# Reshaping a minibinder against a Thermoplasmata CoA-binding protein

An asparagine in a surface loop marked the centre of the site on the target, a CoA-binding protein from Thermoplasmata. The 83-residue minibinder set the start of its first helix against this asparagine and hydrogen-bonded to it through the main chain.

Target sequence: MRIMLIKNEDKILKIAKNAKNVAVVGISENKERASYQISQQIKDRYNLFMVNPRYYGKEILGKKVYASLKDIEEKIDIVNVFRNPKFIEEILREAVEINAKVVWLQPGSENMELIEKYKDKIDIIYNSCLGVVSKMIK

Starting binder sequence: QKYFVPNHKRYLRELAALLEMAEKGELSLDDSRFALFLVREAIAFYEERVIGAEKGIKELKSYEKRLIKIVKILEKRDRRRRQ

Modelled complex:
């Protein structure tokens, strides 16, 4: 039950390669934000589910924006998180509740105390960018 | 209030690997612009942090210079193809 993922670079690649449904939590309509740019880069590989209560009811990158992870009917393989580290606990709780396969905390969203608290409840990737990893998939 | 942010050694290696792909000609113009965007984002993130970031910032600024050159070359090629 350890959260050391450095030895799992191949596992991170396999997770990114095998995923179909990716929830993007903290998506922004601002094109200068990492959440938008990364989502634009991966939208042709994954079925994206945009999540941000601030923008619910809008469309971003041609996708309807959900208010909550819990509103998504489809099974989620990756919860890709772009949020201030102090606001990610609710996202972690919701990801566990919907039985998502993995939470991917994008660089800048990591909270090591919460990672330690939730590592036995759901698989967590941190210190890694899905946008970069997806470019390395063969 | 007190939460550790990792030093991002793995993320920095990911960026270095993406740069190597660009230098080998394996990335499109759009992918190379994306790599440059990510390196710039990382520089901005670490410049607002003090401890443990100075070496990473120096490496990322080197990556930025290299990606700028690649993007300029690819932009010139793209303009010629459109003519």
């Amino acid at each position: 039950m350890r959260i050391m993922l450095i030895k799992n670079e191949d596992k991170i690649l396999k997770i990114a390669k095998n995923a179909k449904n990716v929830a993007v939590v903290g998506i922004s309509e601002n094109k200068e934000r990492a959440s938008y740019q990364i989502s634009q880069q991966i939208k042709d590989r994954y079925n994206l589910f945009m999540v941000n209560p601030r923008y619910y009811g809008k469309e971003i990158l041609g996708k309807k924006v959900y208010a909550s992870l819990k509103d998504i009917e489809e099974k989620i393989d990756i919860v890709n998180v772009f949020r201030n580290p102090k606001f990610i606990e609710e996202i972690l709780r919701e990801a566990v509740e919907i039985n998502a396969k993995v939470v991917w905390l994008q660089p800048g969203s990591e909270n090591m105390e919460l990672i330690e608290k939730y590592k036995d409840k759901i698989d967590i990737i941190y210190n890694s960018c899905l946008g970069v990893v997806s470019k390395m998939i063969k | 209030q007190k939460y550790f942010v990792p030093n991002h050694k793995r993320y920095l290696r990911e960026l270095a690997a993406l740069l190597e792909m660009a230098e080998k000609g394996e990335l499109s113009l759009d992918d190379s612009r994306f790599a440059l965007f990510l390196v710039r984002e990382a520089i901005a993130f670490y410049e607002e942090r003090v401890i443990g970031a100075e070496k990473g910032i120096k490496e990322l600024k080197s990556y930025e210079k290299r990606l700028i050159k690649i993007v300029k070359i690819l932009e010139k090629r793209d303009r010629r193809r459109r003519q």

All structures and outcomes here were computed rather than measured, so each statement about binding is a prediction drawn from a modelled interface.

The asparagine was the target's N127, and its hydrogen-bond partners were the binder's R10 and Y11. To one side, the binder's N-terminal loop lay along the target's P85, P107, E110 and M112. To the other, binder helix 1 reached the target's V132 and K135, while helix 2 covered the target helix bearing A34, Q37, I38 and Q41. A script chose the changes, and each variant was made from, and compared with, the best design so far, called the template.

## Y3E and F37L

The variant combining Y3E and F37L was predicted to bind more weakly than the starting design. In the binder's loop, Y3 had rested against the target's P85, K86 and N111, whereas glutamate found no lasting partner. On helix 2, leucine kept the phenylalanine's contact with target Q37 but lost A34. Either missing ring could have been responsible, and neither change was kept.

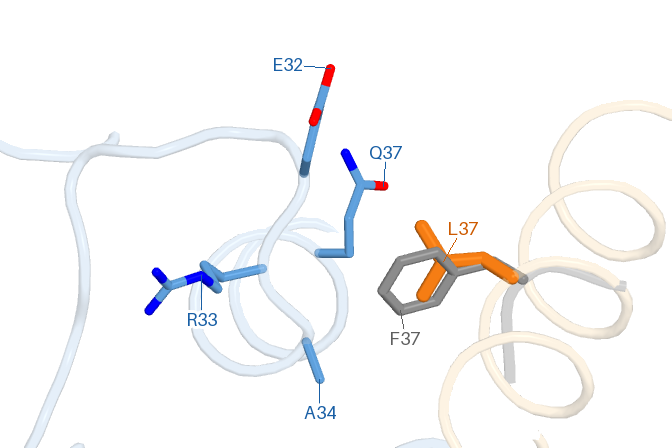
The F37L change beside target E32, R33, A34 and Q37, with the old side chain in gray, the new one in orange and target residues in blue. Throughout, dashed lines are the polar contacts of just the one model drawn; the discussion ignores those that don't recur across predictions.

## D30Q

D30Q left predicted binding about the same. The aspartate on binder helix 2 only grazed the target's Q41, and glutamine did likewise, so the charge probably mattered little at this fringe of the interface. The starting design remained the template.

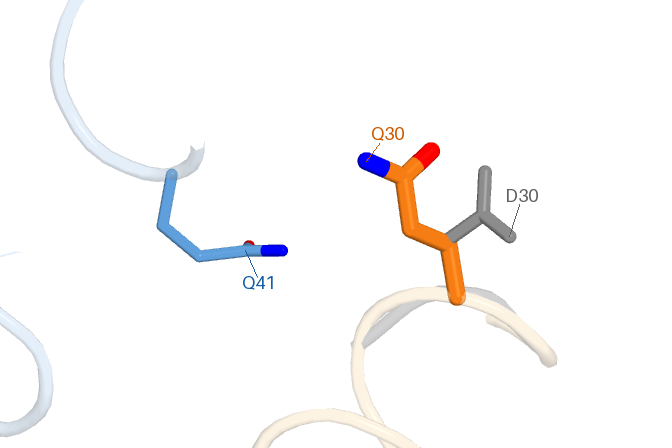
The D30Q change beside target Q41.

## H8Q

With H8Q, predicted binding was stronger. The loop histidine had contacted the target's P107, E110 and N127 and hydrogen-bonded to E110, while glutamine merely brushed N127. Binder Y3 also lost target N111, and binder P6 lost target E110.

In exchange, binder N7 gained a backbone hydrogen bond to target N127, binder Y11 settled against the same asparagine, and binder F37 reached target E32. Releasing the histidine may have let the neighbouring chain sit better around N127. This variant became the template.

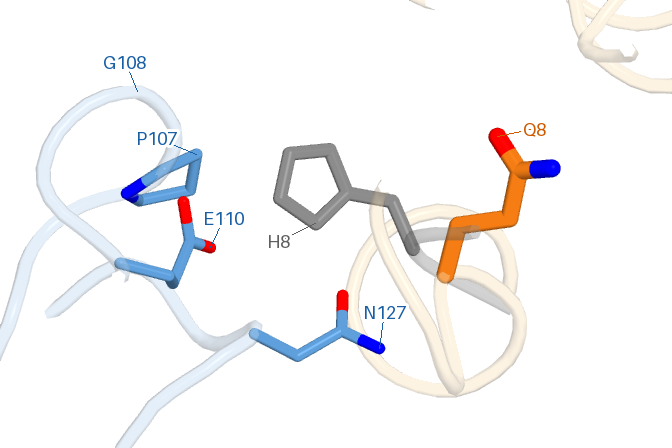
The H8Q change among target P107, G108, E110 and N127.

## N7G and E20K

The calculation favored N7G together with E20K. Glycine preserved the loop's backbone hydrogen bond to target N127, an interaction that needs no binder side chain. Position 20, on helix 1, had no persistent target contact as either glutamate or lysine. Glycine might have eased a turn and lysine might have improved the charge balance, but the contacts did not explain the gain or assign it to either change. Both were carried forward.

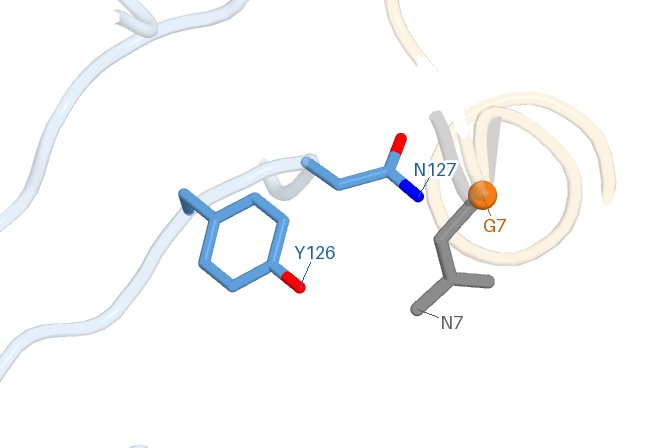
The N7G change near target Y126 and N127.

## V5N and Y11R

Pairing V5N with Y11R was predicted to be damaging. In the loop, V5 had leaned on target E110, and asparagine gave up that contact. On helix 1, Y11 had lain against the target's P107, N127 and C129 while its backbone hydrogen-bonded to N127. Arginine retained only P107. The binder's Y3 and P6 also slipped off target P85 and M112, respectively. Both the loop and the start of the helix seemed less well seated, although the two changes could not be separated. The template stayed as it was.

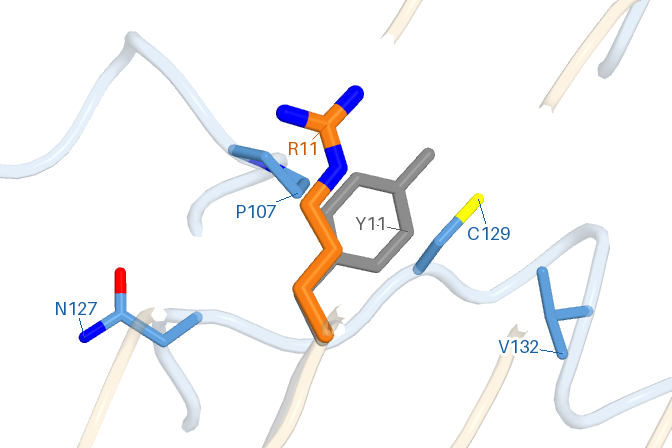
The Y11R change with target P107, N127, C129 and V132.

## R10M and F37L

The variant carrying R10M and F37L was predicted to bind far more weakly. From helix 1, R10 had hydrogen-bonded to the backbone of target K7 and Y126 and lain against K7, E9, I12 and N127. Methionine preserved the packing except at K7, but its side chain has no hydrogen-bond donor to offer a backbone carbonyl. On helix 2, leucine reached target A34 and Q37 but no longer E32. Losing the arginine's hydrogen bonds, the aromatic ring or both could have caused the drop, and the pair was discarded.

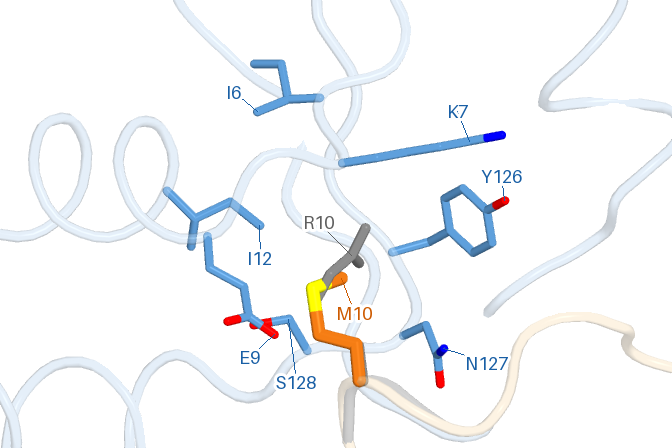
The R10M change among target K7, E9, I12, Y126 and N127.

## K9L

K9L was strongly disfavored by the calculation. Lysine and leucine alike made only glancing contact with target N127 from helix 1, so the position itself offered little explanation. Nearby, however, binder R10 lost its hydrogen bond and packing with target K7, and binder P6 left target M112. The effect may have been indirect, through the junction of loop and helix. Lysine was retained.

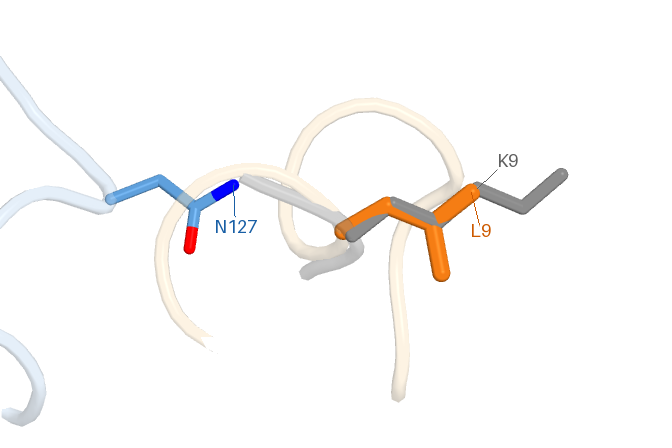
The K9L change near target N127.

## I70V

Predicted binding was much weaker with I70V. This position on binder helix 3 had no stable contact with the target before or after, though binder R10 again lost its hold on target K7. Valine is one carbon smaller than isoleucine and might have loosened the packing of the binder's own helices, but the interface contacts did not account for so large an effect. The template kept I70.

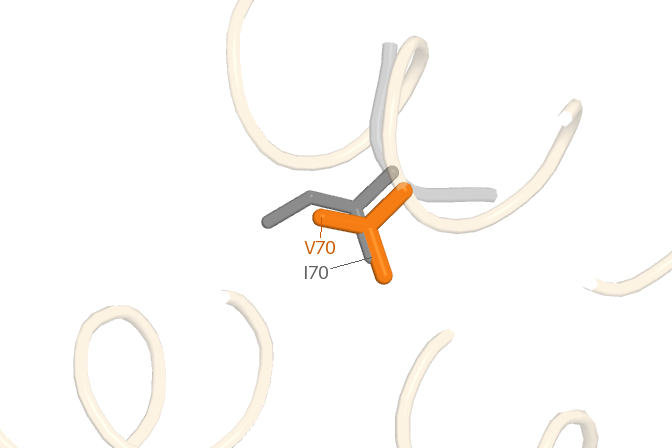
The I70V change, with no target residue close enough to be drawn.

## Y11H

Y11H was predicted to be tolerated, with no clear gain or loss. Histidine kept the contact with target P107 and the backbone-to-backbone hydrogen bond with N127, but gave up C129 and the tyrosine's other interactions with N127. Some neighbouring contacts weakened too, while binder L15 and L38 gained target V132 and binder F45 gained target P107. The smaller ring apparently allowed a roughly even trade. Tyrosine stayed in the template.

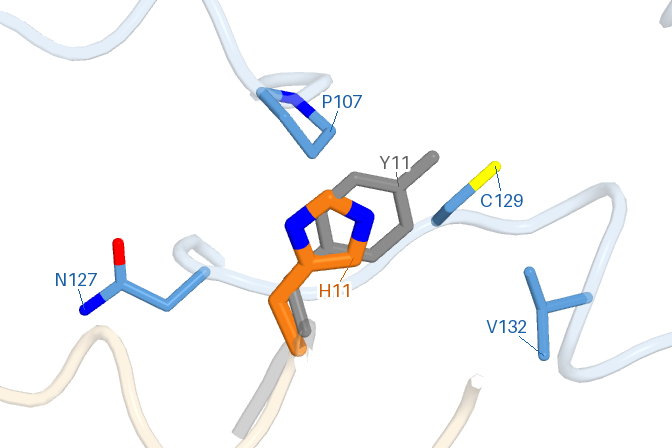
The Y11H change with target P107, N127, C129 and V132.

## Q8T

Q8T made little difference to predicted binding. Glutamine had skimmed the target's E110 and N127. With threonine, this loop position formed a backbone hydrogen bond to N127, and binder R10 added a bond to that asparagine's main chain. Extra hydrogen bonds need not help, since polar groups must give up water to form them. The change was not adopted.

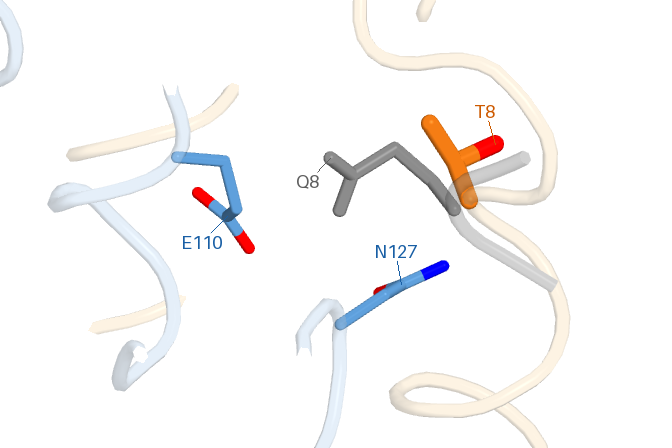
The Q8T change beside target E110 and N127.

## F37V

The F37V variant was predicted to bind much worse. The phenylalanine on helix 2 had spread across the target's E32, A34 and Q37, whereas valine scarcely reached E32 and Q37. New contacts elsewhere, including a salt bridge from binder K2 to target E113, did not compensate. A short, branched side chain was probably unable to cover this patch, and F37 stayed.

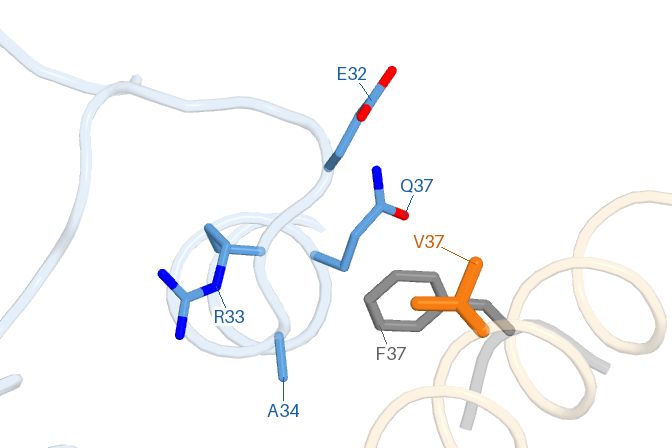
The F37V change facing target E32, R33, A34 and Q37.

## F37M

F37M was predicted to be severely damaging. Methionine held on to target Q37 but left E32 and A34, and binder R10 lost its packing against target K7. Binder Y3 recovered target K86 and N111 without rescuing the variant. Since methionine is both long and hydrophobic, the result suggested that the broad, flat shape of the ring mattered. The template was unchanged.

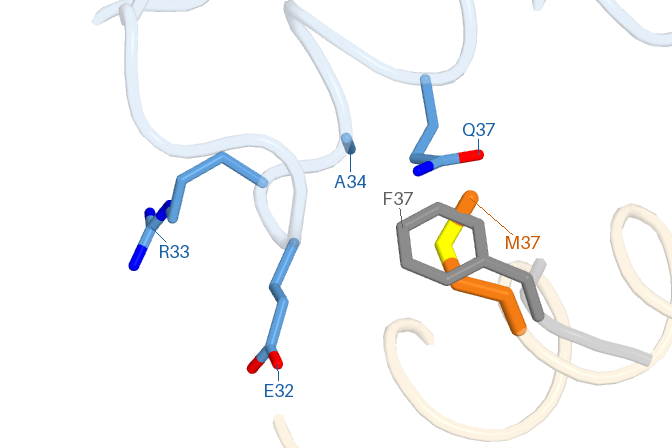
The F37M change facing target E32, R33, A34 and Q37.

## A44V

With A44V, the binder was predicted to bind more tightly. Neither alanine nor valine made sustained contact with the target from this position on helix 2. The gains appeared in the binder's loop, where Y3 picked up target K86 and N111 and V5 picked up target M112. Meanwhile binder Y11 lost its packing against target N127, and binder F37 lost target E32. The extra bulk may have adjusted the binder's internal packing and so repositioned the loop, though the contacts did not establish this. A44V joined H8Q, N7G and E20K in the template.

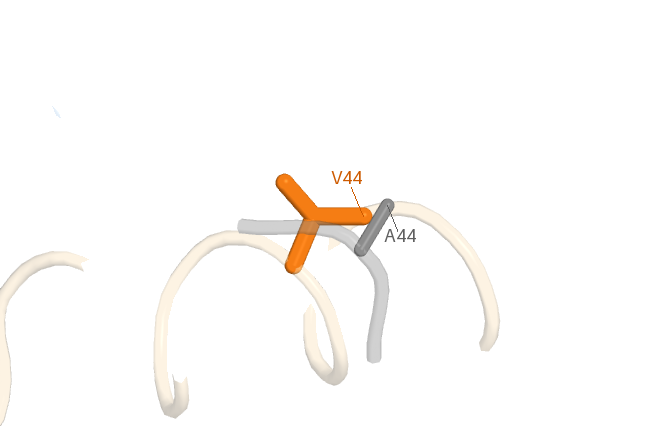
The A44V change, with no target residue near enough to be shown.

## Y11N and E14V

Y11N combined with E14V gave far weaker predicted binding. On helix 1, E14 had hydrogen-bonded to target S128 and the backbone of C129 while lying against V132 and V133. Valine, which cannot make such side-chain bonds, touched target V132 and M136 instead. Asparagine at position 11 made only faint contacts, losing target P107 and the hydrogen bonds to N127.

The whole binder shifted, and its Y3 came away from target P85, K86 and N111. These neighbouring helix positions probably helped set the pose, but their separate contributions were unresolved. Both changes were dropped.

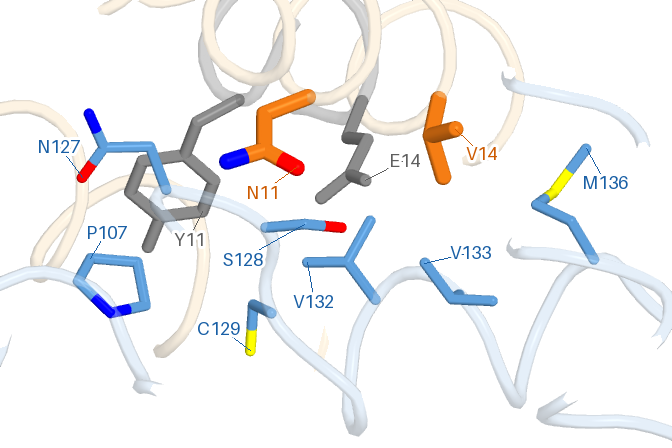
The E14V and Y11N changes among target P107, N127, S128, C129, V132 and M136.

## M21K

The calculation was essentially indifferent to M21K. Methionine on helix 1 had just brushed target K135, while lysine lay against target M136, presumably using the hydrocarbon part of its side chain. Binder L38 also gained target V132. This edge of the interface seemed to accept either long residue, and the template kept methionine.

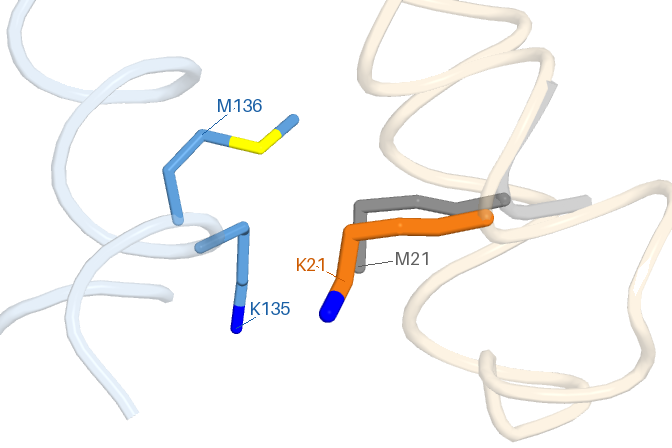
The M21K change beside target K135 and M136.

## F37K

F37K weakened predicted binding. Lysine formed a salt bridge with target E32 and remained against Q37, but lost A34. A salt bridge open to solvent often contributes little, and here it apparently could not replace a ring lying over the small, nonpolar alanine. Phenylalanine was retained.

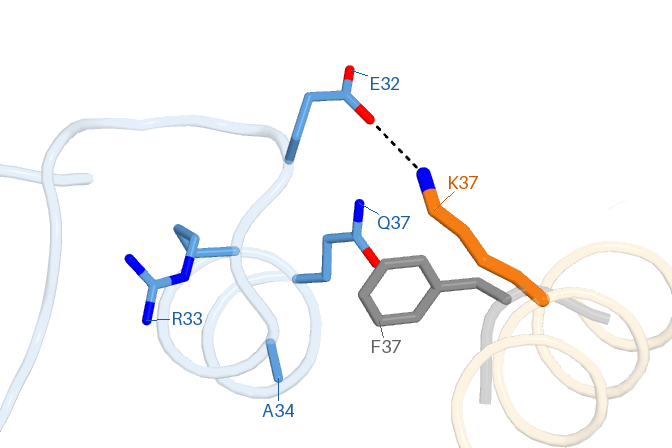
The F37K change facing target E32, R33, A34 and Q37.

## F37Y

The F37Y variant was predicted to bind about as well as the template. Tyrosine preserved the ring's contacts with target A34 and Q37 and added hydrogen bonds to the backbone of E32 and A34. Set beside valine, methionine and lysine, this pointed to the aromatic ring as the useful feature, with the hydroxyl bringing no clear benefit. The change was not carried forward.

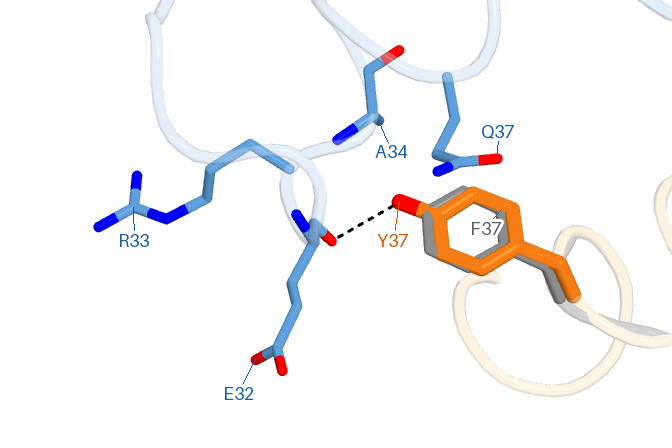
The F37Y change facing target E32, R33, A34 and Q37.

## Y11H and F34M

Together, Y11H and F34M were disfavored by the calculation. From helix 2, F34 had bridged two target helices, touching I38 and Q41 on one and G131 and K135 on the other. Methionine kept Q41 and K135 but lost I38 and G131. Histidine at binder position 11 retained only target P107, this time without a hydrogen bond to N127. The earlier tolerance of Y11H made F34M the likelier cause, but that result came before A44V, and the changes may have interacted. Neither was kept.

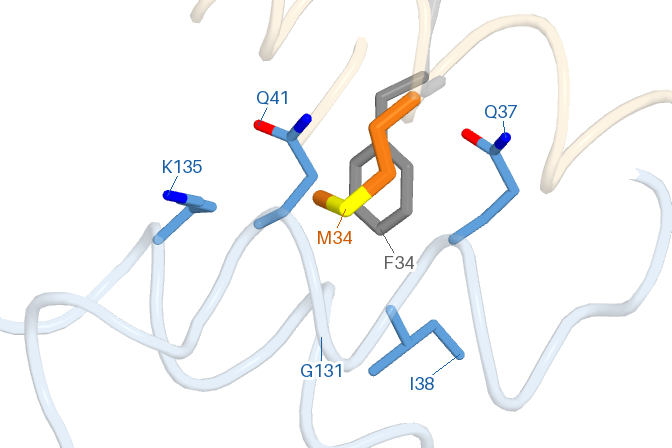
The F34M change among target Q37, I38, Q41, G131 and K135.

## Y11W

With Y11W, the binder was predicted to bind worse. Tryptophan maintained the backbone hydrogen bonds to target N127 and the contact with P107, but lost C129, and binder V5 left target E110. Histidine had also lost C129 without a penalty, so that loss alone was an unlikely explanation. The bulkier ring may have fitted less comfortably against these target loops. Tyrosine remained.

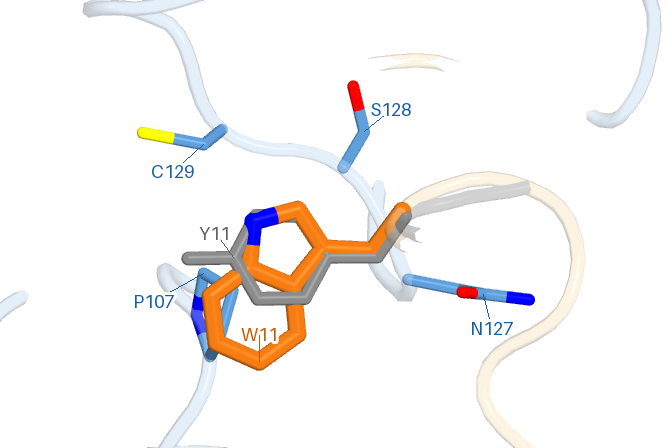
The Y11W change with target P107, N127, S128 and C129.

## The resulting design

The best design carried N7G, H8Q, E20K and A44V. It was predicted to bind far more tightly than the starting design, and its interface was modelled with confidence.

Final binder sequence: QKYFVPGQKRYLRELAALLKMAEKGELSLDDSRFALFLVREAIVFYEERVIGAEKGIKELKSYEKRLIKIVKILEKRDRRRRQ

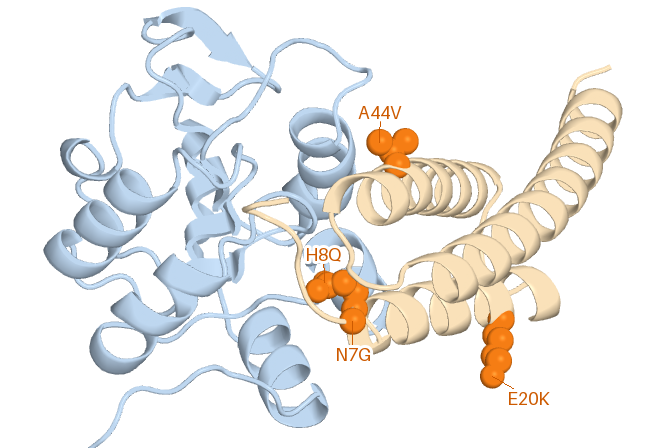
The whole final complex, with the target in pale blue, the binder in pale orange and the side chains that differ from the start as orange spheres.

## What this target wants from a binder

The predictions favored a binder whose main chain sat closely against target N127. Around it, binder R10 hydrogen-bonded to the target backbone at K7, Y126 and N127, and binder E14 engaged target S128 and C129. Hydrophobic replacements at either position occurred in strongly disfavored variants, though always alongside another change. Binder position 11 did best with a medium-sized ring against target P107: tyrosine or, on the template where it was tried alone, histidine.

On helix 2, the clearest preference was for phenylalanine or tyrosine at position 37, covering target A34 and Q37. Phenylalanine at position 34 also appeared useful, on less direct evidence. Binder Y3 against target P85, and salt bridges from binder R13 and D31 to target E9 and K135, extended the modelled interface, although none was tested alone.

The calculations argued against removing the ring at binder position 37, enlarging the one at 11, or assuming that residues with little target contact, such as K9 and I70, were free to change. The predicted gains all left the main anchors in place: glutamine at loop position 8, where threonine served about as well, glycine at 7 together with lysine at 20, and valine at 44.